Editing a minibinder against a bacterial hydrolase

The starting design was a largely helical minibinder of 82 residues, and it had no reliably predicted position on its target, a sequence from bacterial 1,3,4,6-tetrachloro-1,4-cyclohexadiene hydrolase.

Target sequence: MTTSFRDKKKFSTVHGKQMAYIEEGTGDPIVFLHGNPMSSYLWRNVMPHLAGKGRLIAPDLIGMGDSDKLDNSGPDSYTFVEHRKYLFALLEQLGVTDNVTLVIHDWGSGLGFHWAHTHPGAVKGIAFMEAIVETRDS

Starting design: ESLIEELKKIKTLDEFIDFIKKNAGDVDAKFLKSPIKNFDADLVRSSADKYEKEIKKNGDEESEDEKQEFLLLLIIAALIAN

Backbone model:
């Protein structure tokens, strides 16, 4: 029997919406921020190699993966500001406060760099890689 | 020469940064260097050894996806040791 990737997800409610995330391990937070149109599934082949190295956290951005969708889908929905609103509230609820390593992919870089800017002293390092793997099959 | 063989020669943060820049491919691979005060070459290499064993189980050649994952893991290992 194979546990599905969704079965590993935890859920928290922020601003009236449920957000999904992977959380494994303990210690200093290592937060994995995916880009558009991805989800936490992006990290499936990376996170296992870091088992035991910290508290691994990989959220699904609002409207993506297993996170709730916003009620409105017009051109003013899913803006950077809205993504920031939900992501930052989730990280606060999860107690992500100090000694944070950010691992950032593509579109998530704006959110990750902004979080680091607004939480001076909280971030011990940032790894950023633009995705080129999406040119292969999904 | 394989990425793992090149990695074994790396002793300093500057050599590590040069290695990442050389091997990251055409897409901008950027990371913030500041502040890595304590570069742990042994931790980075031990992370690479585990990944090498997984690649060898699956075959002889690295795909581009595996290369990018490998480079990302090395960067993460360097940052968490900081």
């Amino acid at each position: 029997m194979t546990t599905s990737f969704r079965d590993k997800k935890k859920f928290s409610t922020v601003h009236g919406k449920q957000m999904a995330y992977i959380e494994e391990g303990t210690g200093d937070p290592i937060v994995f921020l995916h880009g558009n149109p991805m989800s936490s599934y992006l990290w499936r082949n990376v996170m296992p190699h870091l088992a035991g190295k910290g508290r691994l956290i990989a959220p699904d951005l609002i409207g993506m993966g297993d996170s709730d969708k916003l009620d409105n889908s017009g051109p003013d929905s899913y803006t950077f500001v809205e993504h920031r609103k939900y992501l930052f509230a989730l990280l606060e609820q999860l107690g992500v406060t100090d000694n944070v390593t950010l691992v950032i992919h593509d579109w998530g870089s704006g959110l990750g760099f902004h979080w680091a800017h607004t939480h001076p002293g909280a971030v011990k390092g940032i790894a950023f890689m633009e995705a080129i793997v999406e040119t292969r099959d999904s | 020469e394989s990425l793992i063989e090149e990695l074994k020669k790396i002793k300093t943060l500057d050599e590590f940064i040069d290695f990442i820049k050389k091997n990251a491919g055409d897409v901008d691979a950027k990371f913030l260097k500041s502040p890595i005060k304590n570069f742990d070459a042994d931790l980075v290499r031990s992370s690479a050894d585990k990944y090498e064993k997984e690649i060898k189980k699956n075959g002889d050649e690295e795909s581009e996806d595996e290369k990018q994952e490998f480079l990302l893991l090395l960067i993460i290992a360097a940052l968490i040791a900081n």

All structures and effects on binding here were computational predictions, with nothing measured. Each variant was built on the current lead and compared with it.

So here's the deal with the first variant, D28E plus E64A: it was predicted to bind worse than the start. It lengthened an acidic loop side chain and removed a negative charge from the binder's helix 5. Neither design settled convincingly on the target, so contacts could not explain the drop, and the start was kept.

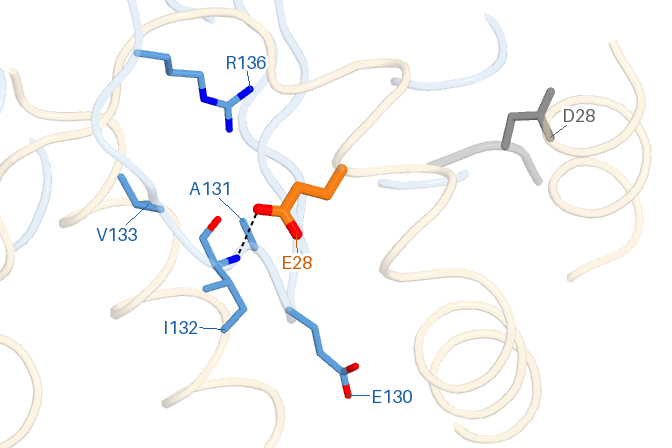
D28E with the old binder laid onto the new pose, showing the old side chain in gray, the new one in orange and target residues, including Glu130, Ile132 and Arg136, in blue. The close-ups each come from a single predicted structure, whose polar contacts are dashed; the text counts only contacts that most of the models share.

Relative to the start, S47I with Q68F was predicted to bind better. The binder now had a defined position, with Phe68 in helix 5 lying against target loop residues Met129 and Ile132, natural partners for a nonpolar ring. Binder Ile47, in helix 4, found no consistent partner, though the pairing left each edit's share unknown. This became the current lead.

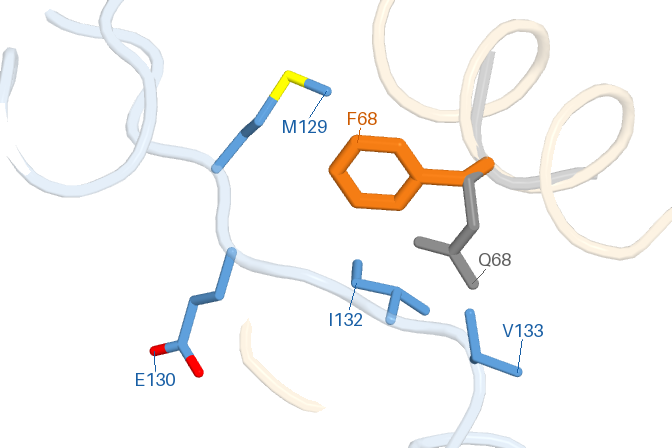
Q68F beside target Met129, Glu130, Ile132 and Val133.

Predicted binding after L43I and I80D was far worse than that of the current lead. Binder Leu43 in helix 4 had rested against target Lys53. Binder Ile80, at the end of helix 5, had covered target strand residues Ile30 and Thr101 while its backbone hydrogen bonded to Lys124. The variant could no longer be placed reliably. Burying a carboxylate beside target Ile30 would be costly, although the branching change at binder position 43 may also have mattered.

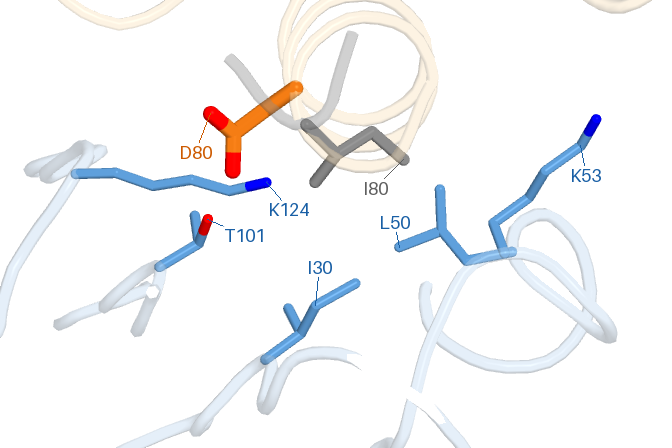
I80D laid onto the earlier design's pose, among target Ile30, Leu50, Lys53, Thr101 and Lys124.

Under I76V and I80L, the modelled interface became weaker. Binder Ile76 had sat against target Leu50 and Val103, one helical turn from binder Ile80, and with both changed the pose became uncertain. Both replacements were still hydrophobic, which suggested that side-chain size or shape mattered along this stretch.

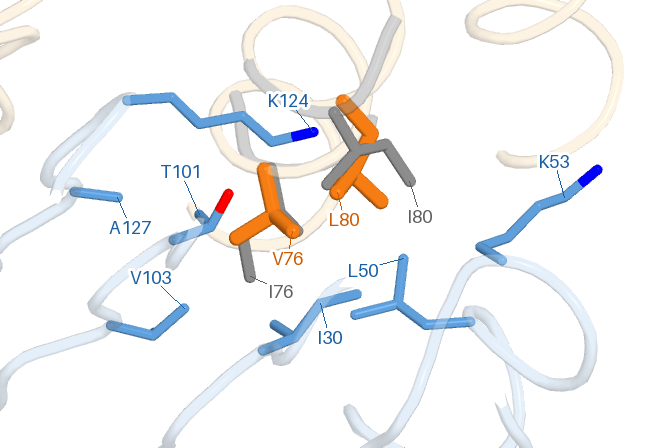
I76V and I80L with target residues including Ile30, Leu50, Thr101 and Val103.

The complex with the binder bearing P35Q was predicted to be far tighter than with the current lead. Pro35, in binder helix 3, had made no lasting contact, whereas Gln35 lay against target Ile126 and hydrogen bonded to its backbone. The pose shifted, bringing binder Asp26, Val27 and Phe31 against target Glu130, Met129 and Phe113, respectively. An amide suits the exposed backbone of a strand, and removing proline may also have relaxed the helix. The edit was carried forward.

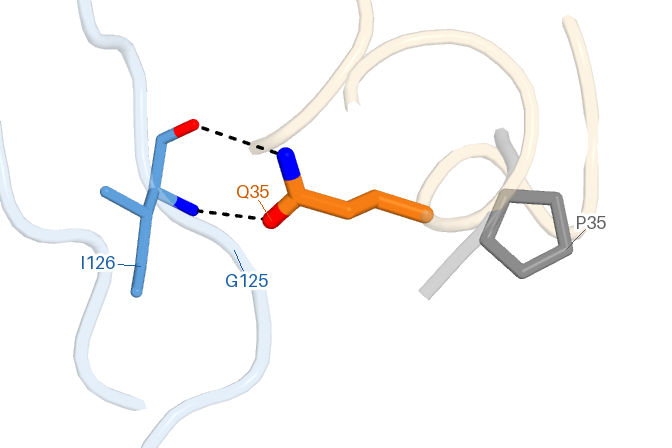
P35Q near target Gly125 and Ile126, with the old binder laid onto the new pose.

For the E54D plus F68Q variant, the computed strength of binding grew. Asp54 in binder helix 4 kept glutamate's hydrogen bond and contact with target His49, using a shorter, less flexible side chain. Binder Phe68 had by then been touching target His105 and Met129, while the restored Gln68 met target Ile132, as did binder Leu72. Binder Asp26 left target Glu130, and binder Lys50 lost its hydrogen bond to the backbone of target Pro48. The ring was apparently dispensable in this setting, and both edits entered the current lead.

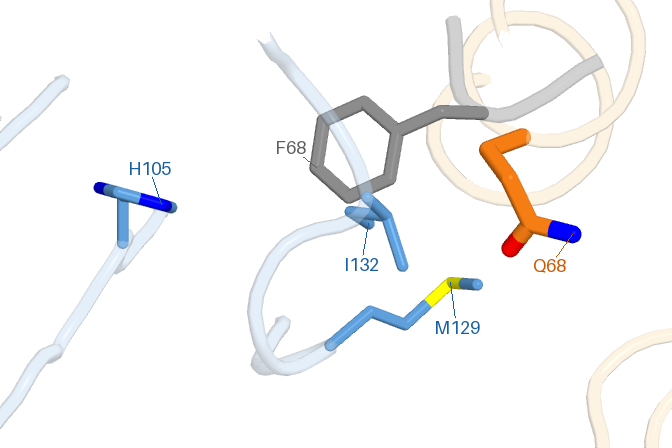
F68Q with target His105, Met129 and Ile132.

The story with D54I plus I80M was much worse predicted binding. Binder Ile54 still touched target His49 but could not hydrogen bond to it, and binder Met80 kept target Ile30 while trading Thr101 for Lys53. Binder Val27, Leu43 and Lys50 lost contacts too. The missing bond, the longer side chain at position 80, or both could have been responsible.

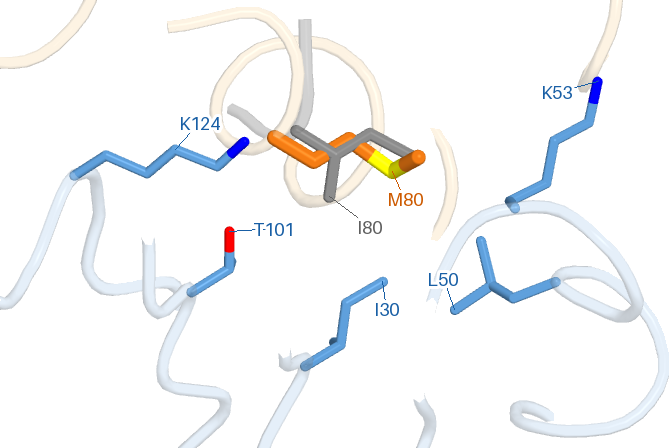
I80M among target Ile30, Leu50, Lys53, Thr101 and Lys124.

Relative to the current lead, L73Y was expected to bind far worse. Leu73, in the middle of binder helix 5, had nestled among target helix residues Val46, His49 and Leu50. With tyrosine there, no dependable pose remained. The likely reading was that a large ring with a hydroxyl did not fit a site that suited leucine.

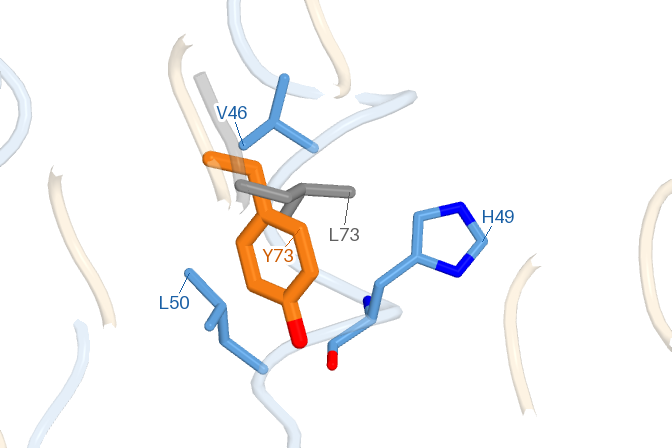
L73Y laid onto the earlier design's pose, beside target Val46, His49 and Leu50.

Modelled binding after D54Y and I80L was worse than that of the current lead. Binder Tyr54 stayed against target His49 without the hydrogen bond, and binder Leu80, like methionine before it, reached target Lys53 in place of Thr101. Binder Asp26 regained target Glu130, but binder Val27 and Leu43 lost their partners. Isoleucine's branch near the backbone may have been what reached target Thr101.

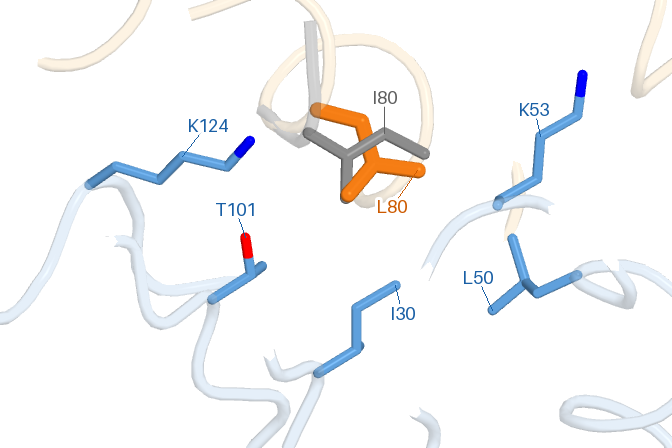
I80L with target Ile30, Leu50, Lys53, Thr101 and Lys124.

Under E69L and I80A, the predicted interface became much weaker. Glu69 in binder helix 5 had touched target Asn45 and Val46, and leucine instead met Leu42, Trp43 and Val46. Binder Ala80, however, held on to nothing consistently. The pose moved, giving binder Asp26, Phe31 and Tyr51 new contacts while pulling binder Leu72 off target Val46 and Ile132. Alanine was plausibly too small to secure the end of the helix.

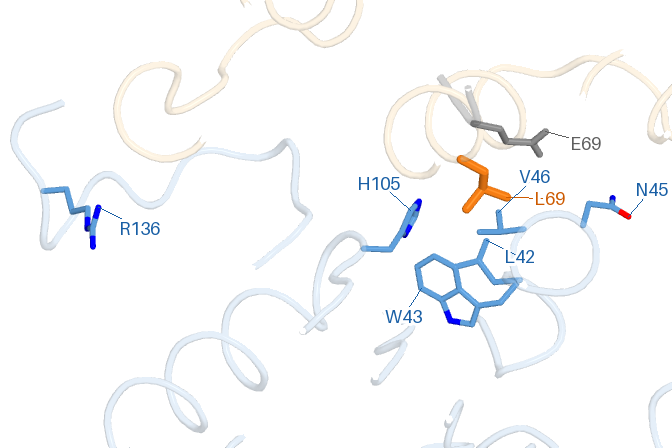
E69L with target residues including Leu42, Trp43, Asn45 and Val46.

The complex with the binder bearing Q35K and D65T was predicted to be far looser. Binder Lys35 only grazed target Lys124 and Gly125, giving up the backbone hydrogen bond to Ile126. In binder helix 5, Thr65 lost aspartate's contact with the positively charged target Arg136. Binder Val27, Phe31 and Lys50 also lost contacts, and this pair alone could not show which edit cost more.

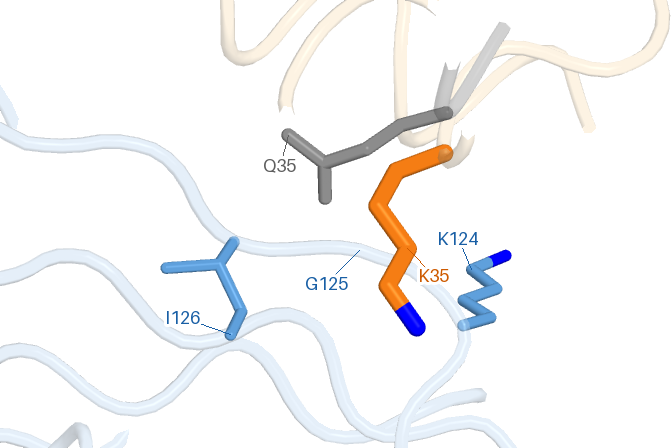
Q35K beside target Lys124, Gly125 and Ile126.

For the A24T variant, the computed strength of binding stayed about the same. Binder loop residue Ala24 had rested on target Met129, which threonine merely brushed. Binder Asp26 gained a backbone-to-backbone hydrogen bond with target Glu130, while binder Leu43 left target Lys53. These changes may have cancelled out, and the current lead kept alanine.

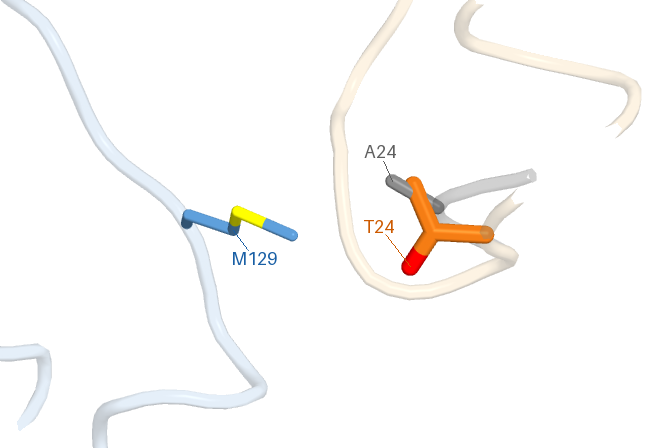
A24T next to target Met129.

Here's the deal with Q35K on its own: it was predicted to bind far worse. Again the hydrogen bond to target Ile126 disappeared. Binder Val27 and Ile75 also came off target Met129, and binder Leu72 came off target Val46. Lysine was therefore enough for a large drop without D65T, perhaps because it both replaced the amide and put a positive charge near target Lys124.

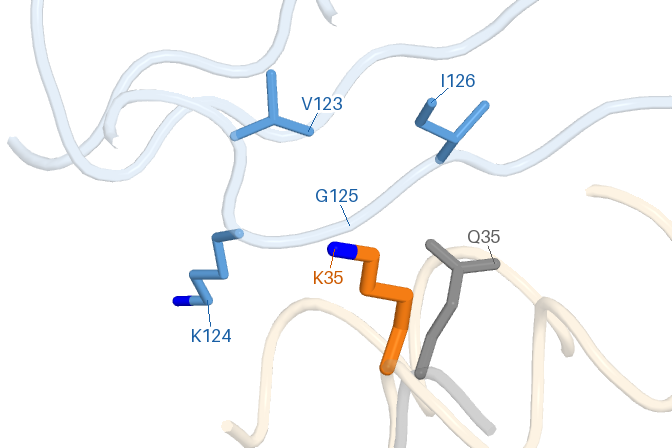
Q35K with target Val123, Lys124, Gly125 and Ile126.

Relative to the current lead, F31I with I76L was computed to bind far worse. Phe31 in binder helix 3 had spanned target Phe113 and Ile126, whereas isoleucine met Phe113 and Phe128. Binder Leu76 kept target Leu50 and Val103 and added Ala127. Elsewhere, binder Asp28 came close to the like-charged target Glu130, and binder Leu72 lost target Ile132. The new contacts seemed to reflect a poorer overall fit, though neither edit was isolated.

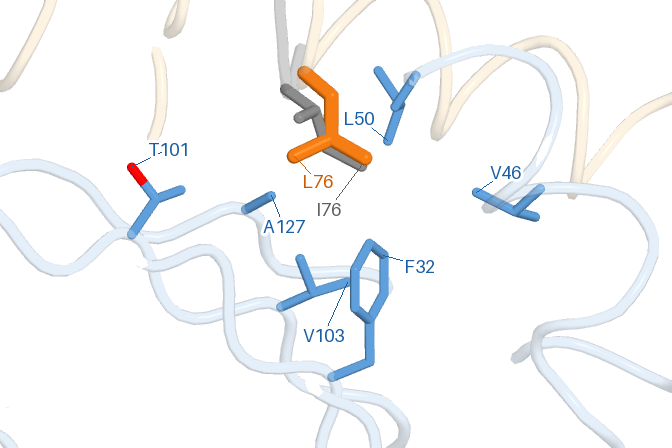
I76L among target residues including Leu50, Val103 and Ala127.

Predicted binding after F31L and I47H fell far below that of the current lead. Binder Leu31 hardly reached target Phe113 and lost Ile126. Binder Ile47, which in the current lead lay against target Leu50 and Lys53, became a more polar histidine with no regular partner. Binder Lys50 and Tyr51 also left target His49. Both edits gave up nonpolar packing, which gains at binder Asp26 and Gln35 apparently could not replace.

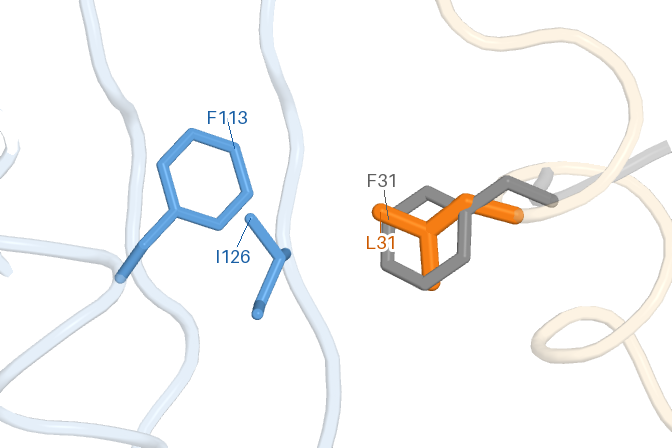
F31L beside target Phe113 and Ile126.

Under D54F, the modelled interface became weaker. Binder Phe54 remained against target His49 but made no hydrogen bond, and binder Lys50 lost its contact with that histidine. Together with the isoleucine and tyrosine variants, this single edit suggested that a carboxylate's hydrogen bond was worth more here than added bulk.

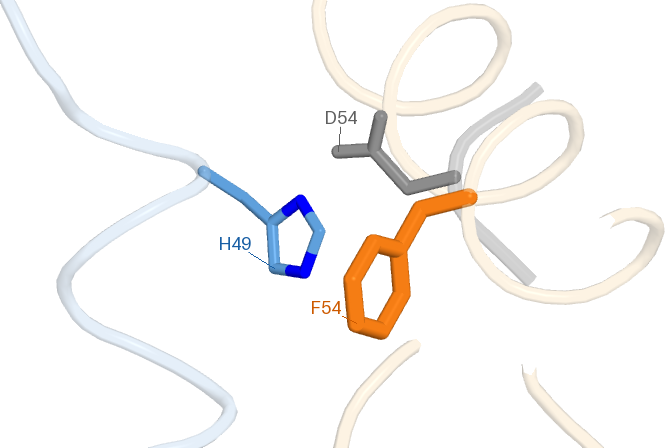
D54F next to target His49.

The complex with the binder bearing F31Q and Q35W was expected to be looser than with the current lead. Binder Gln31 only skimmed target Phe113. Binder Trp35 spread across target Val123 through Ile126 but lacked glutamine's hydrogen bond, and binder Val27 left target Met129. Broader coverage seemingly did not make up for losing the phenyl ring and the bond together.

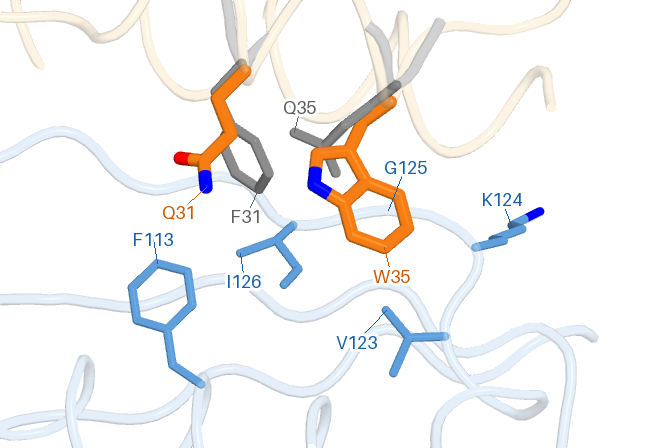
F31Q and Q35W with target Phe113 and Val123 through Ile126.

For the E69W plus L71M variant, predicted binding strength held roughly level. Binder Trp69 kept target Asn45 and Val46 and added Leu42 and Trp43, while Met71 in binder helix 5 touched target Met129 as leucine had. Binder Leu72 and Ile75 lost target Val46 and Met129, respectively, possibly offsetting the gain. Neither edit was kept.

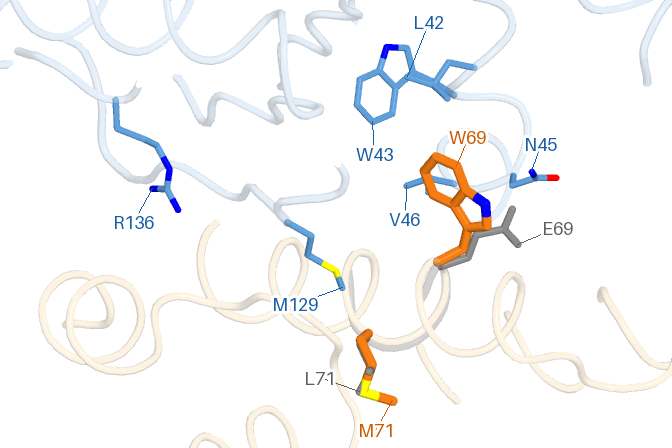
E69W and L71M with target residues including Leu42, Trp43, Val46 and Met129.

The story with E69L plus L73A was far worse predicted binding. The binder no longer had a trustworthy position on the target. Alanine removed most of the side chain that had filled the space by target Val46, His49 and Leu50, a plausible cause. Still, E69L appeared only in variants that dropped sharply, so it could not be cleared.

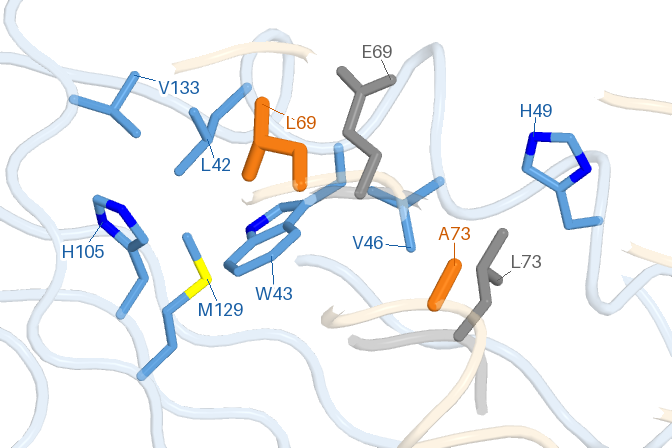
E69L and L73A with target residues including Leu42, Trp43, Val46 and His49.

The best design overall came from the E54D plus F68Q variant. It differed from the start by P35Q, S47I and E54D, with position 68 back at glutamine, and it was predicted to bind far better than the start, through a confidently modelled interface.

Final design: ESLIEELKKIKTLDEFIDFIKKNAGDVDAKFLKSQIKNFDADLVRSIADKYEKDIKKNGDEESEDEKQEFLLLLIIAALIAN

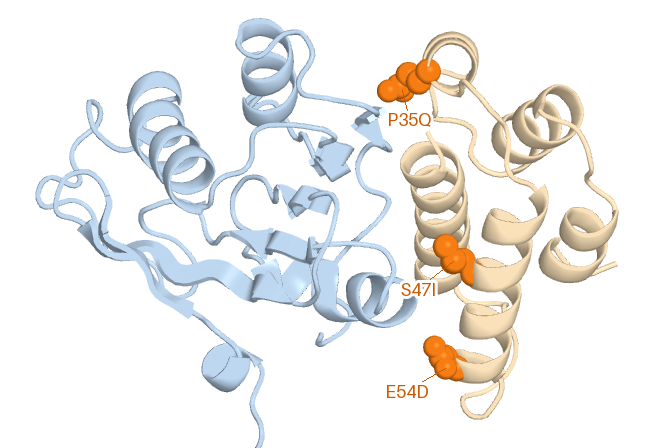
The whole final complex, with the target in pale blue, the binder in pale orange and the side chains that differ from the start as orange spheres.

For this target, the predictions favored a closely fitted aliphatic face on binder helix 5. Leu72, Leu73 and Ile76 covered the target patch around Val46, Leu50 and Val103, while binder Leu71, Ile75 and Leu79 lined the target stretch from Gly125 to Met129. Leucine was preferred at binder position 73, and isoleucine at 80 against target Ile30 and Thr101. Beside that face, the predictions favored aromatic Phe31 against target Phe113, and binder Leu43 and Ile47 near target Lys53. The evidence for binder positions 31, 43, 47, 76 and 80 came only from paired edits.

The favored polar side chains were binder Gln35, bonding to the backbone of target Ile126, and binder Asp54, bonding to target His49. Binder positions 24, 69 and 71 tolerated some change. The predictions argued against proline or lysine at 35, bulky nonpolar groups at 54 and tyrosine at 73, and more tentatively against shrinking binder Leu73 or replacing binder Phe31, Ile76 or Ile80, even with another hydrophobic residue.